# Designing a minibinder against a BrnT family toxin

The target is a BrnT family toxin from Oligoflexus, possibly a single domain of it: MQFSWDDSKNKANQEKHGLSFEDVIPVFSDEWSIVRPDPDHTEERWVILGTARYLVVVVAVYSYRDDIIRIISARKATAKERRSYEEK

The starting design is an 89-residue minibinder: MVELEKIKDPNERNIAILKILLEIAEETEGKDSLTYKALMRQLEIAKKNGKEAVRATRRFNLNAVKYFMTEYPGVEPDLLAYIEAILKQ

Predicted complex (target, then binder):
């Protein structure tokens, strides 16, 4: 499984959320992650809620094609989203 | 080694495990780290919600054990393996 992203979006994400896309990678190995489709895009995009590096629960938007996961954006989960993940 | 099997209440056992994981996080990353803060948050949830937090805290603890075994393979490996076995039974 390989990962890619736009470097400028990664930098913007770090500035805005304190979260790099590298930190998000463990979410994709989280067996308790919650995945749903992200509507309103012509490209298939997905939203994943799971545990990232440093045990931080995050929400990430990604696309998946040809065994490559492209991370588009990520942020820390809200308290409500963490509760949803924890109750699963 | 800590005798986690003697703690019969699942929530109290999870809390004991969280306290051990907090010590490991302090040693590896420090009390100001995101990891330590995440463990403290889960400890507060387990204390506040009691038996309703048992499943979530067990899952959190399993994720934390996996994290430390991956990121710090030389740090307390026998203790972490023991905790993992307790959590999976």
């Amino acid at each position: 499984m390989q990962f890619s992203w736009d470097d400028s979006k990664n930098k913007a994400n770090q500035e805005k959320h304190g979260l790099s896309f590298e930190d998000v990678i463990p979410v994709f190995s989280d067996e308790w992650s919650i995945v749903r489709p992200d509507p309103d895009h012509t490209e298939e995009r997905w939203v994943i809620l799971g545990t990232a590096r440093y045990l931080v629960v995050v929400v990430a938007v990604y696309s998946y094609r040809d065994d490559i996961i492209r991370i588009i954006s990520a942020r820390k989960a809200t308290a409500k989203e963490r509760r949803s993940y924890e109750e699963k | 080694m800590v005798e986690l099997e003697k703690i019969k209440d699942p929530n109290e056992r999870n809390i004991a495990i969280l306290k051990i994981l907090l010590e490991i996080a302090e040693e590896t990353e420090g009390k100001d780290s995101l990891t330590y803060k995440a463990l403290m948050r889960q400890l507060e949830i387990a204390k506040k919600n009691g038996k309703e937090a048992v499943r979530a805290t067990r899952r959190f603890n399993l994720n934390a054990v996996k994290y430390f075994m991956t990121e710090y393979p030389g740090v307390e490996p026998d203790l972490l393996a023991y905790i993992e076995a307790i959590l999976k039974q």

No experiment stands behind the structures or binding outcomes described here; all are computed predictions.

## The central helices

Assume Asn63Ala/Ala64Ser is introduced into the starting design, our first parent. Is binding predicted to drop? Yes, steeply. In the parent's third helix, Asn63 rests against the target's Trp32 and hydrogen-bonds to its Thr51 and Tyr85, while Ala64 touches its Leu55. The variant cannot be placed reliably on the target. Alanine cannot make those side-chain bonds, and serine brings a polar group to a greasy contact, so either could be responsible.

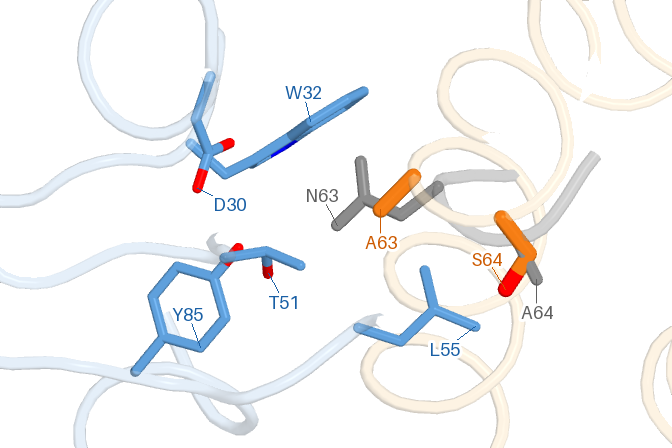
Asn63Ala/Ala64Ser near the target's Trp32, Thr51, Leu55 and Tyr85, with old side chains gray, new ones orange and target residues blue. Here and below, any dashes link polar atoms that lie close in one sampled model; the discussion ignores those that don't recur across predictions.

Would Glu29Ile/Thr35Tyr be a gain or a loss for predicted binding? A large loss. The parent's Glu29, in the first helix, grazes the target's Tyr54, and Thr35, in the second, lies against the target's Leu55. Again no dependable complex emerges. Tyrosine may be too bulky there, though the pair cannot be separated.

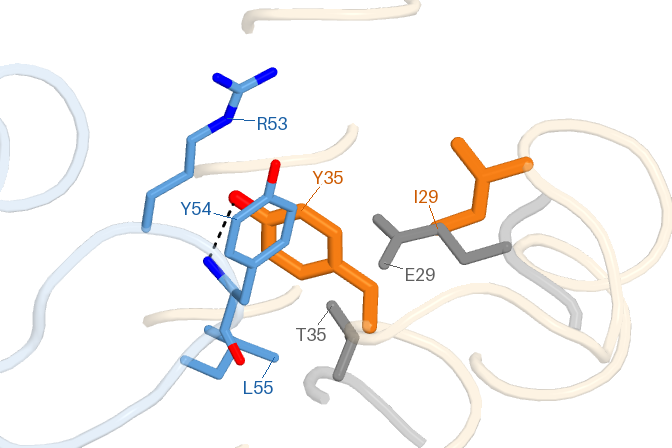
Glu29Ile/Thr35Tyr beside the target's Arg53, Tyr54 and Leu55.

How does Leu34Val alter predicted recognition of the target? It is about unchanged. Leucine at this second-helix position reaches both Tyr54 and Val56 of the target; the shorter valine keeps only Tyr54, while the binder's Asn63 gains contact with the target's Thr51. The Val56 contact seems dispensable, but the parent stays.

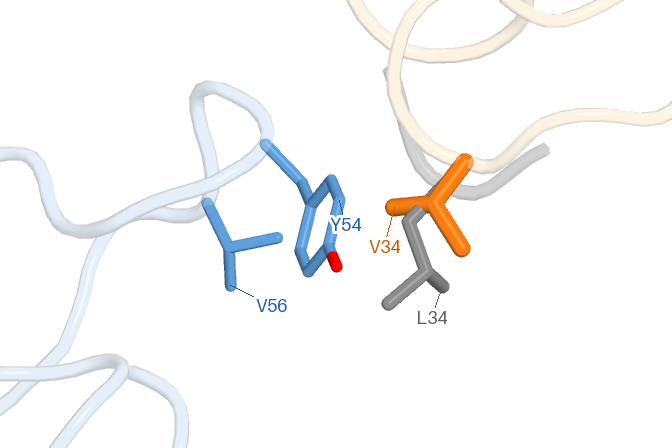
Leu34Val beside the target's Tyr54 and Val56.

## The fourth helix and the target's Glu31

Does the binder substitution Lys88Arg confer better predicted recognition? Yes, far better. The lysine makes no lasting contact, whereas arginine forms a salt bridge with Glu31 in a target loop, and the binder's Asn63 also meets the target's Thr51. Both residues are positive, so arginine's reach and broad hydrogen-bonding tip probably make the difference. This design becomes the parent.

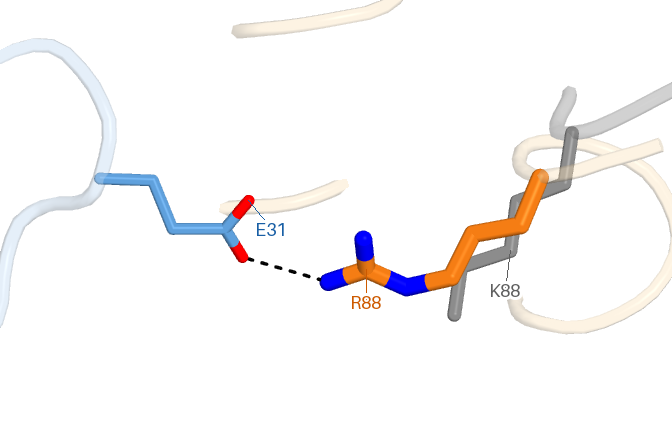
The binder's Lys88Arg beside the target's Glu31.

Suppose we now introduce Arg88Trp. Is binding predicted to fall? Yes, sharply. Uncharged tryptophan only brushes the target's Glu31, and the lost salt bridge is the likely cause. The binder also loses Asn63's contact with Thr51 and Lys66's hydrogen bond to the Ser29 backbone, although its Arg59 gains a bond to the target's Tyr85 backbone.

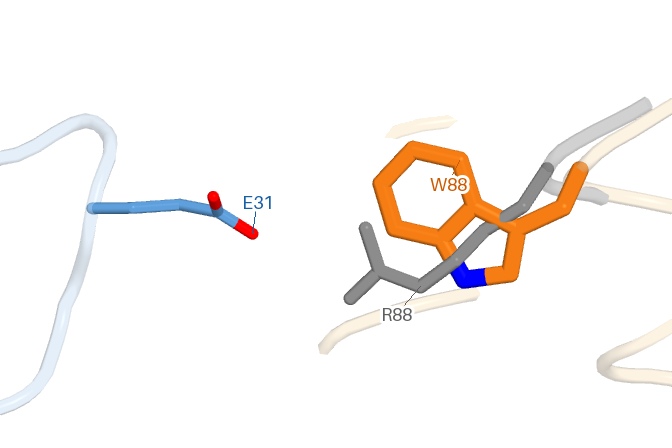
The binder's Arg88Trp beside the target's Glu31.

## Around the target's Trp32 and Tyr54

Would Arg59Phe be a gain or a loss for modelled binding? A heavy loss. From the third helix, Arg59 lies against the target's Trp32 and hydrogen-bonds to the backbone of the target's Lys88. With phenylalanine, no trustworthy binding arrangement is found. A ring might suit tryptophan, but it cannot supply that bond, which suggests the position needs more than a hydrophobic surface.

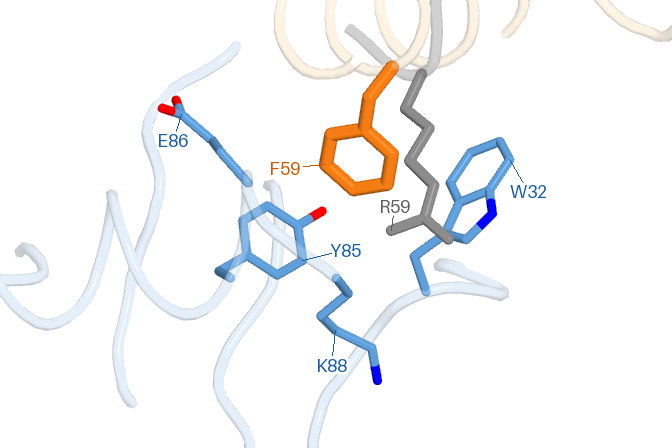
Arg59Phe among the target's Trp32, Tyr85, Glu86 and Lys88.

How does the binder's Glu29Pro change predicted recognition? It becomes much worse. The faint contact with the target's Tyr54 disappears, as does the contact between the binder's Thr35 and the target's Leu55. Proline lacks the backbone hydrogen donor a helix uses, so it may distort the first helix and shift its neighbour.

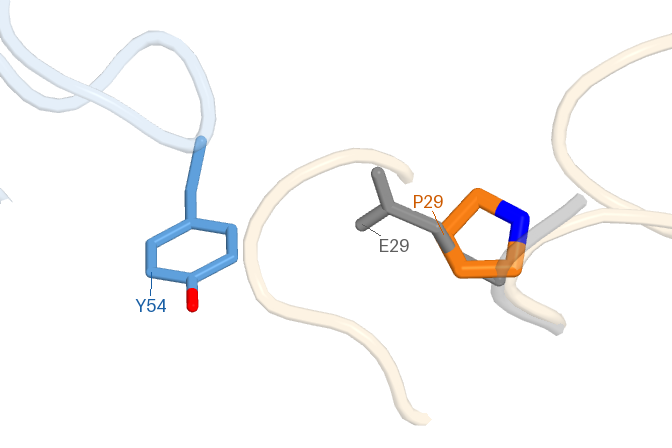
Glu29Pro near the target's Tyr54.

## Facing the target's C-terminal end

Does Gln42Arg improve predicted recognition? Yes, it does. Glutamine in the second helix only skims the target's Glu86, while the longer, positive arginine forms a salt bridge with it. That apparently outweighs the binder's Leu34 leaving Tyr54 and its Arg59 nearing the target's like-charged Lys88. Arg42 joins Arg88 in the new parent.

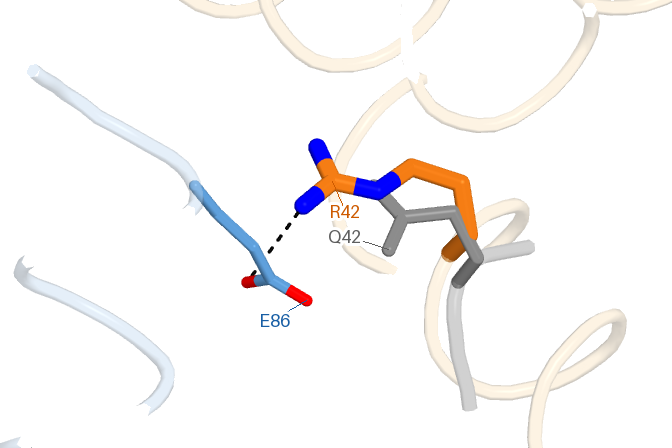
Gln42Arg beside the target's Glu86.

Assume Arg55Lys is introduced. Is binding predicted to drop? No, it stays about level. The binder's Arg55, in the third helix, hydrogen-bonds to the backbone of the target's Glu87 and Lys88. Lysine keeps only the bond to Lys88, so the other appears to matter little. The parent is retained.

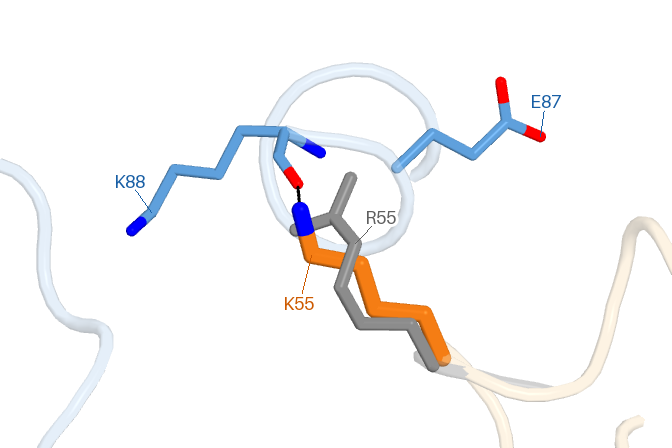
Arg55Lys beside the target's Glu87 and Lys88.

Would Arg41Glu be a gain or a loss for predicted binding? A loss. The second helix's Arg41 lies against the target's Arg82 despite their shared charge. Glutamate might seem a natural partner, yet it makes no stable contact, and the binder's Leu34 trades Val56 for Tyr54. Arginine's long side chain probably supplies useful packing, and an acid may also be unwelcome near the target's Glu86.

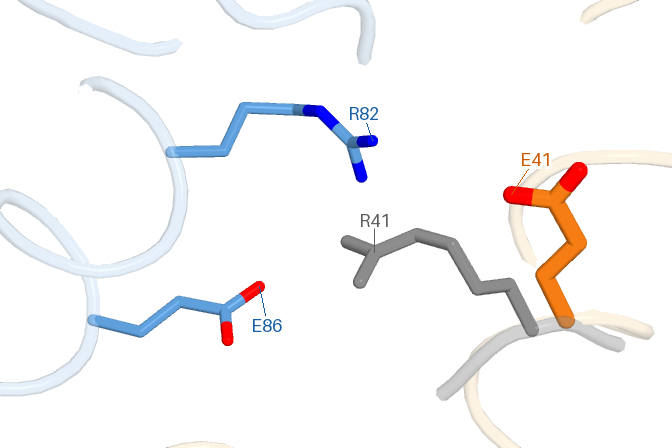
Arg41Glu near the target's Arg82 and Glu86.

How does Arg41Gln/Arg88Tyr alter the way the binder is predicted to recognise the target? Recognition worsens greatly. Gln41 scarcely reaches the target's Arg82, and Tyr88 gives up the salt bridge to its Glu31. The binder's Lys66 leaves the Ser29 backbone and pairs with Glu31 instead, without rescuing the design. Both positions have suffered from losing arginine alone, so both may contribute.

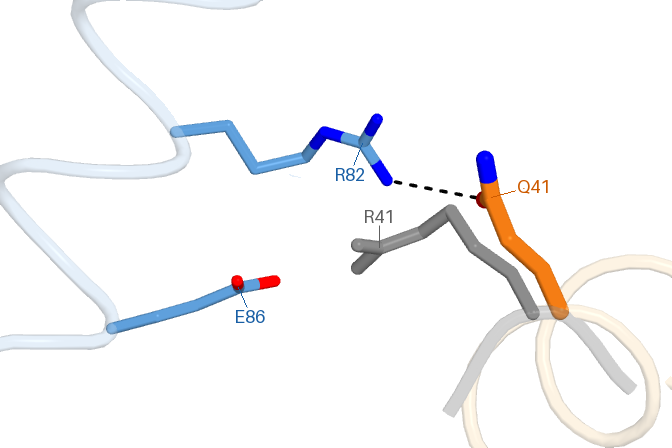
Arg41Gln near the target's Arg82 and Glu86.

## Along the third helix

Does Asn63Ile confer better predicted recognition? No, recognition worsens. Isoleucine preserves the packing against the target's Trp32 and Thr51 but cannot hydrogen-bond to Thr51 or Tyr85. The binder's Phe60 and Lys66 also lose their contacts, while its Arg59 and Tyr67 gain bonds to the target backbone. As the earlier alanine variant hinted, filling this site seems insufficient without polar partners for those hydroxyls.

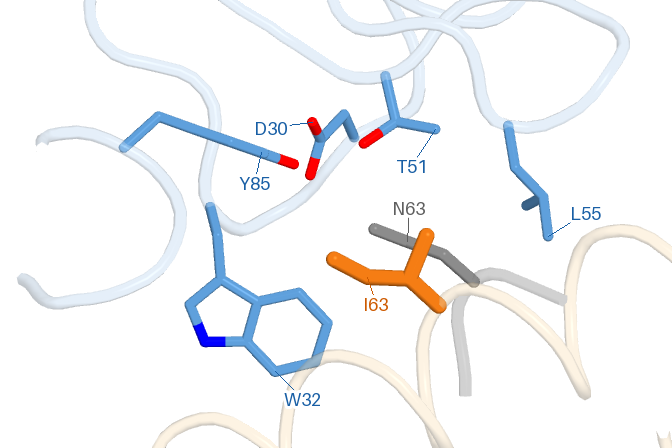
Asn63Ile among the target's Trp32, Thr51, Leu55 and Tyr85.

Suppose Arg59Lys/Lys66Val is introduced. Is binding predicted to weaken? Yes, greatly. Lys59 still lies against the target's Trp32 but loses the bond to its Lys88 backbone, and Val66 cannot replace lysine's bond to its Ser29 backbone. Keeping the charge at binder position 59 does not save this pair, though we cannot apportion the damage.

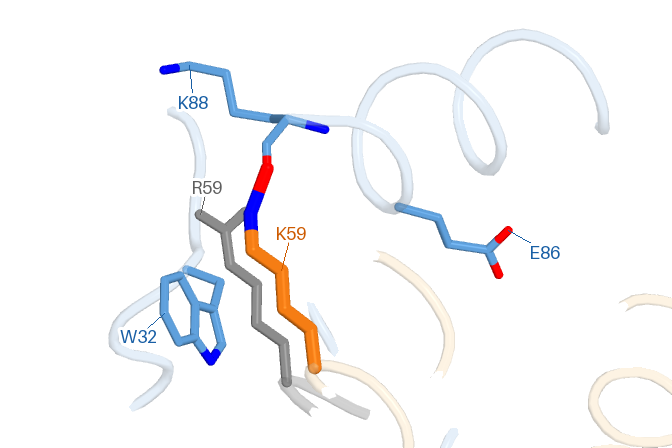
Arg59Lys near the target's Trp32, Glu86 and Lys88.

Would Leu21Phe/Glu71Asp be a gain or a loss for modelled binding? A gain. Position 21, in the binder's first helix, has no persistent target contact with either side chain. Asp71 keeps glutamate's salt bridge to the target's Arg53 and now also sits snugly against it. The binder's Lys66 adds hydrogen bonds to the target's Pro26 backbone and Ser29 side chain. A shorter acid may allow a closer fit, or phenylalanine may adjust the fold; neither is tested alone, and both enter the parent.

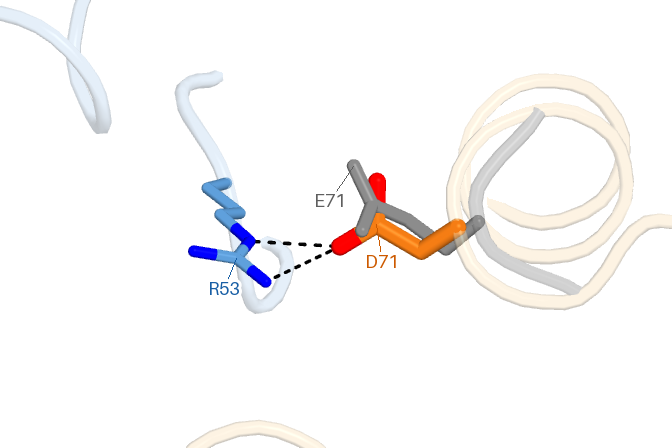
Glu71Asp beside the target's Arg53.

How does Phe60Leu affect predicted recognition? Hardly at all. Both side chains lie against the target's Leu55, suggesting that this contact needs hydrophobic surface but not a ring. The binder's Ala56 gains contact with Glu86, while its Asp71 loses the close packing with Arg53. The parent keeps Phe60.

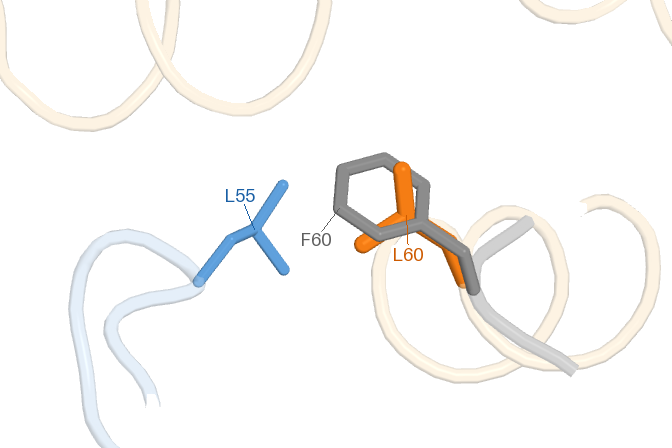
Phe60Leu beside the target's Leu55.

Does Arg55Lys, made in the current parent, improve predicted recognition? No, it is essentially unaffected. This time lysine loses the backbone bonds to both Glu87 and Lys88 of the target and merely grazes the latter. These bonds again look expendable, and the parent stands.

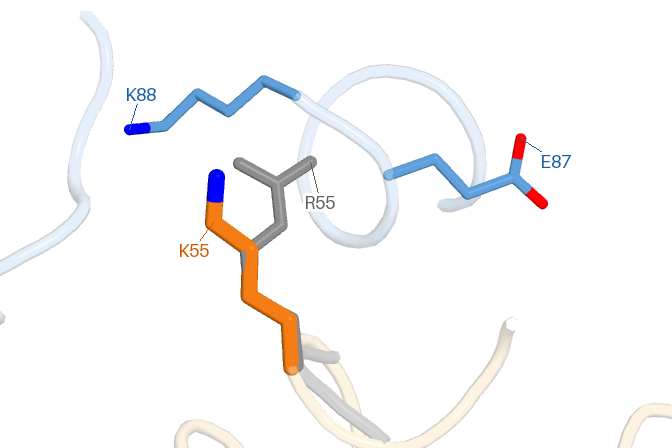
Arg55Lys near the target's Glu87 and Lys88.

Assume Leu39Trp/Arg59Asn is introduced. Is binding predicted to drop? Yes, severely. In the parent, the second helix's Leu39 touches the target's Leu55, and Arg59 spans the target's Trp32 and Lys88 backbone. The variant yields no credible placement. Tryptophan may crowd the first site and asparagine may fall short at the second, but their effects are not separated.

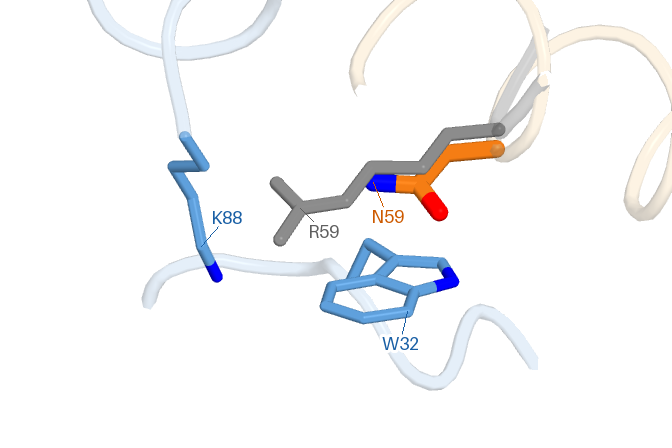
Arg59Asn near the target's Trp32 and Lys88.

## What the target wants

The best design carries Leu21Phe/Gln42Arg/Glu71Asp/Lys88Arg and is predicted, with a confidently modelled interface, to bind far better than the start: MVELEKIKDPNERNIAILKIFLEIAEETEGKDSLTYKALMRRLEIAKKNGKEAVRATRRFNLNAVKYFMTDYPGVEPDLLAYIEAILRQ

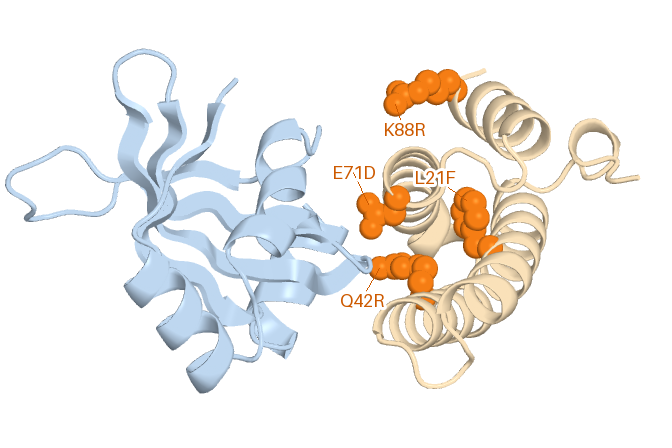
The whole final complex, with the target pale blue, the binder pale orange and side chains that differ from the start as orange spheres.

The predictions favor a largely hydrophobic cradle for the target's Leu55, made from the binder's Thr35, Ala38, Leu39, Phe60, Ala64 and Tyr67. Leucine serves equally at position 60, as does valine at nearby 34. Around the target's Trp32, alongside the binder's Leu62, they favor side chains that both pack and hydrogen-bond: Arg59 reaching the target's Lys88 backbone, and Asn63 meeting its Thr51 and Tyr85.

Beyond this centre, they favor arginine at binder positions 88 and 42, for the target's Glu31 and Glu86, and at 41, against its Arg82. The best design also pairs Asp71 with the target's Arg53, a choice tested only alongside Phe21, and keeps Lys66 bonded to the target's Pro26 and Ser29. Binder position 55 accepts arginine or lysine.

They disfavor aromatic rings at binder positions 59 and 88, isoleucine at 63, glutamate at 41 and proline at 29. Large rings at 35 and 39 are suspect too, though that evidence comes only from paired substitutions.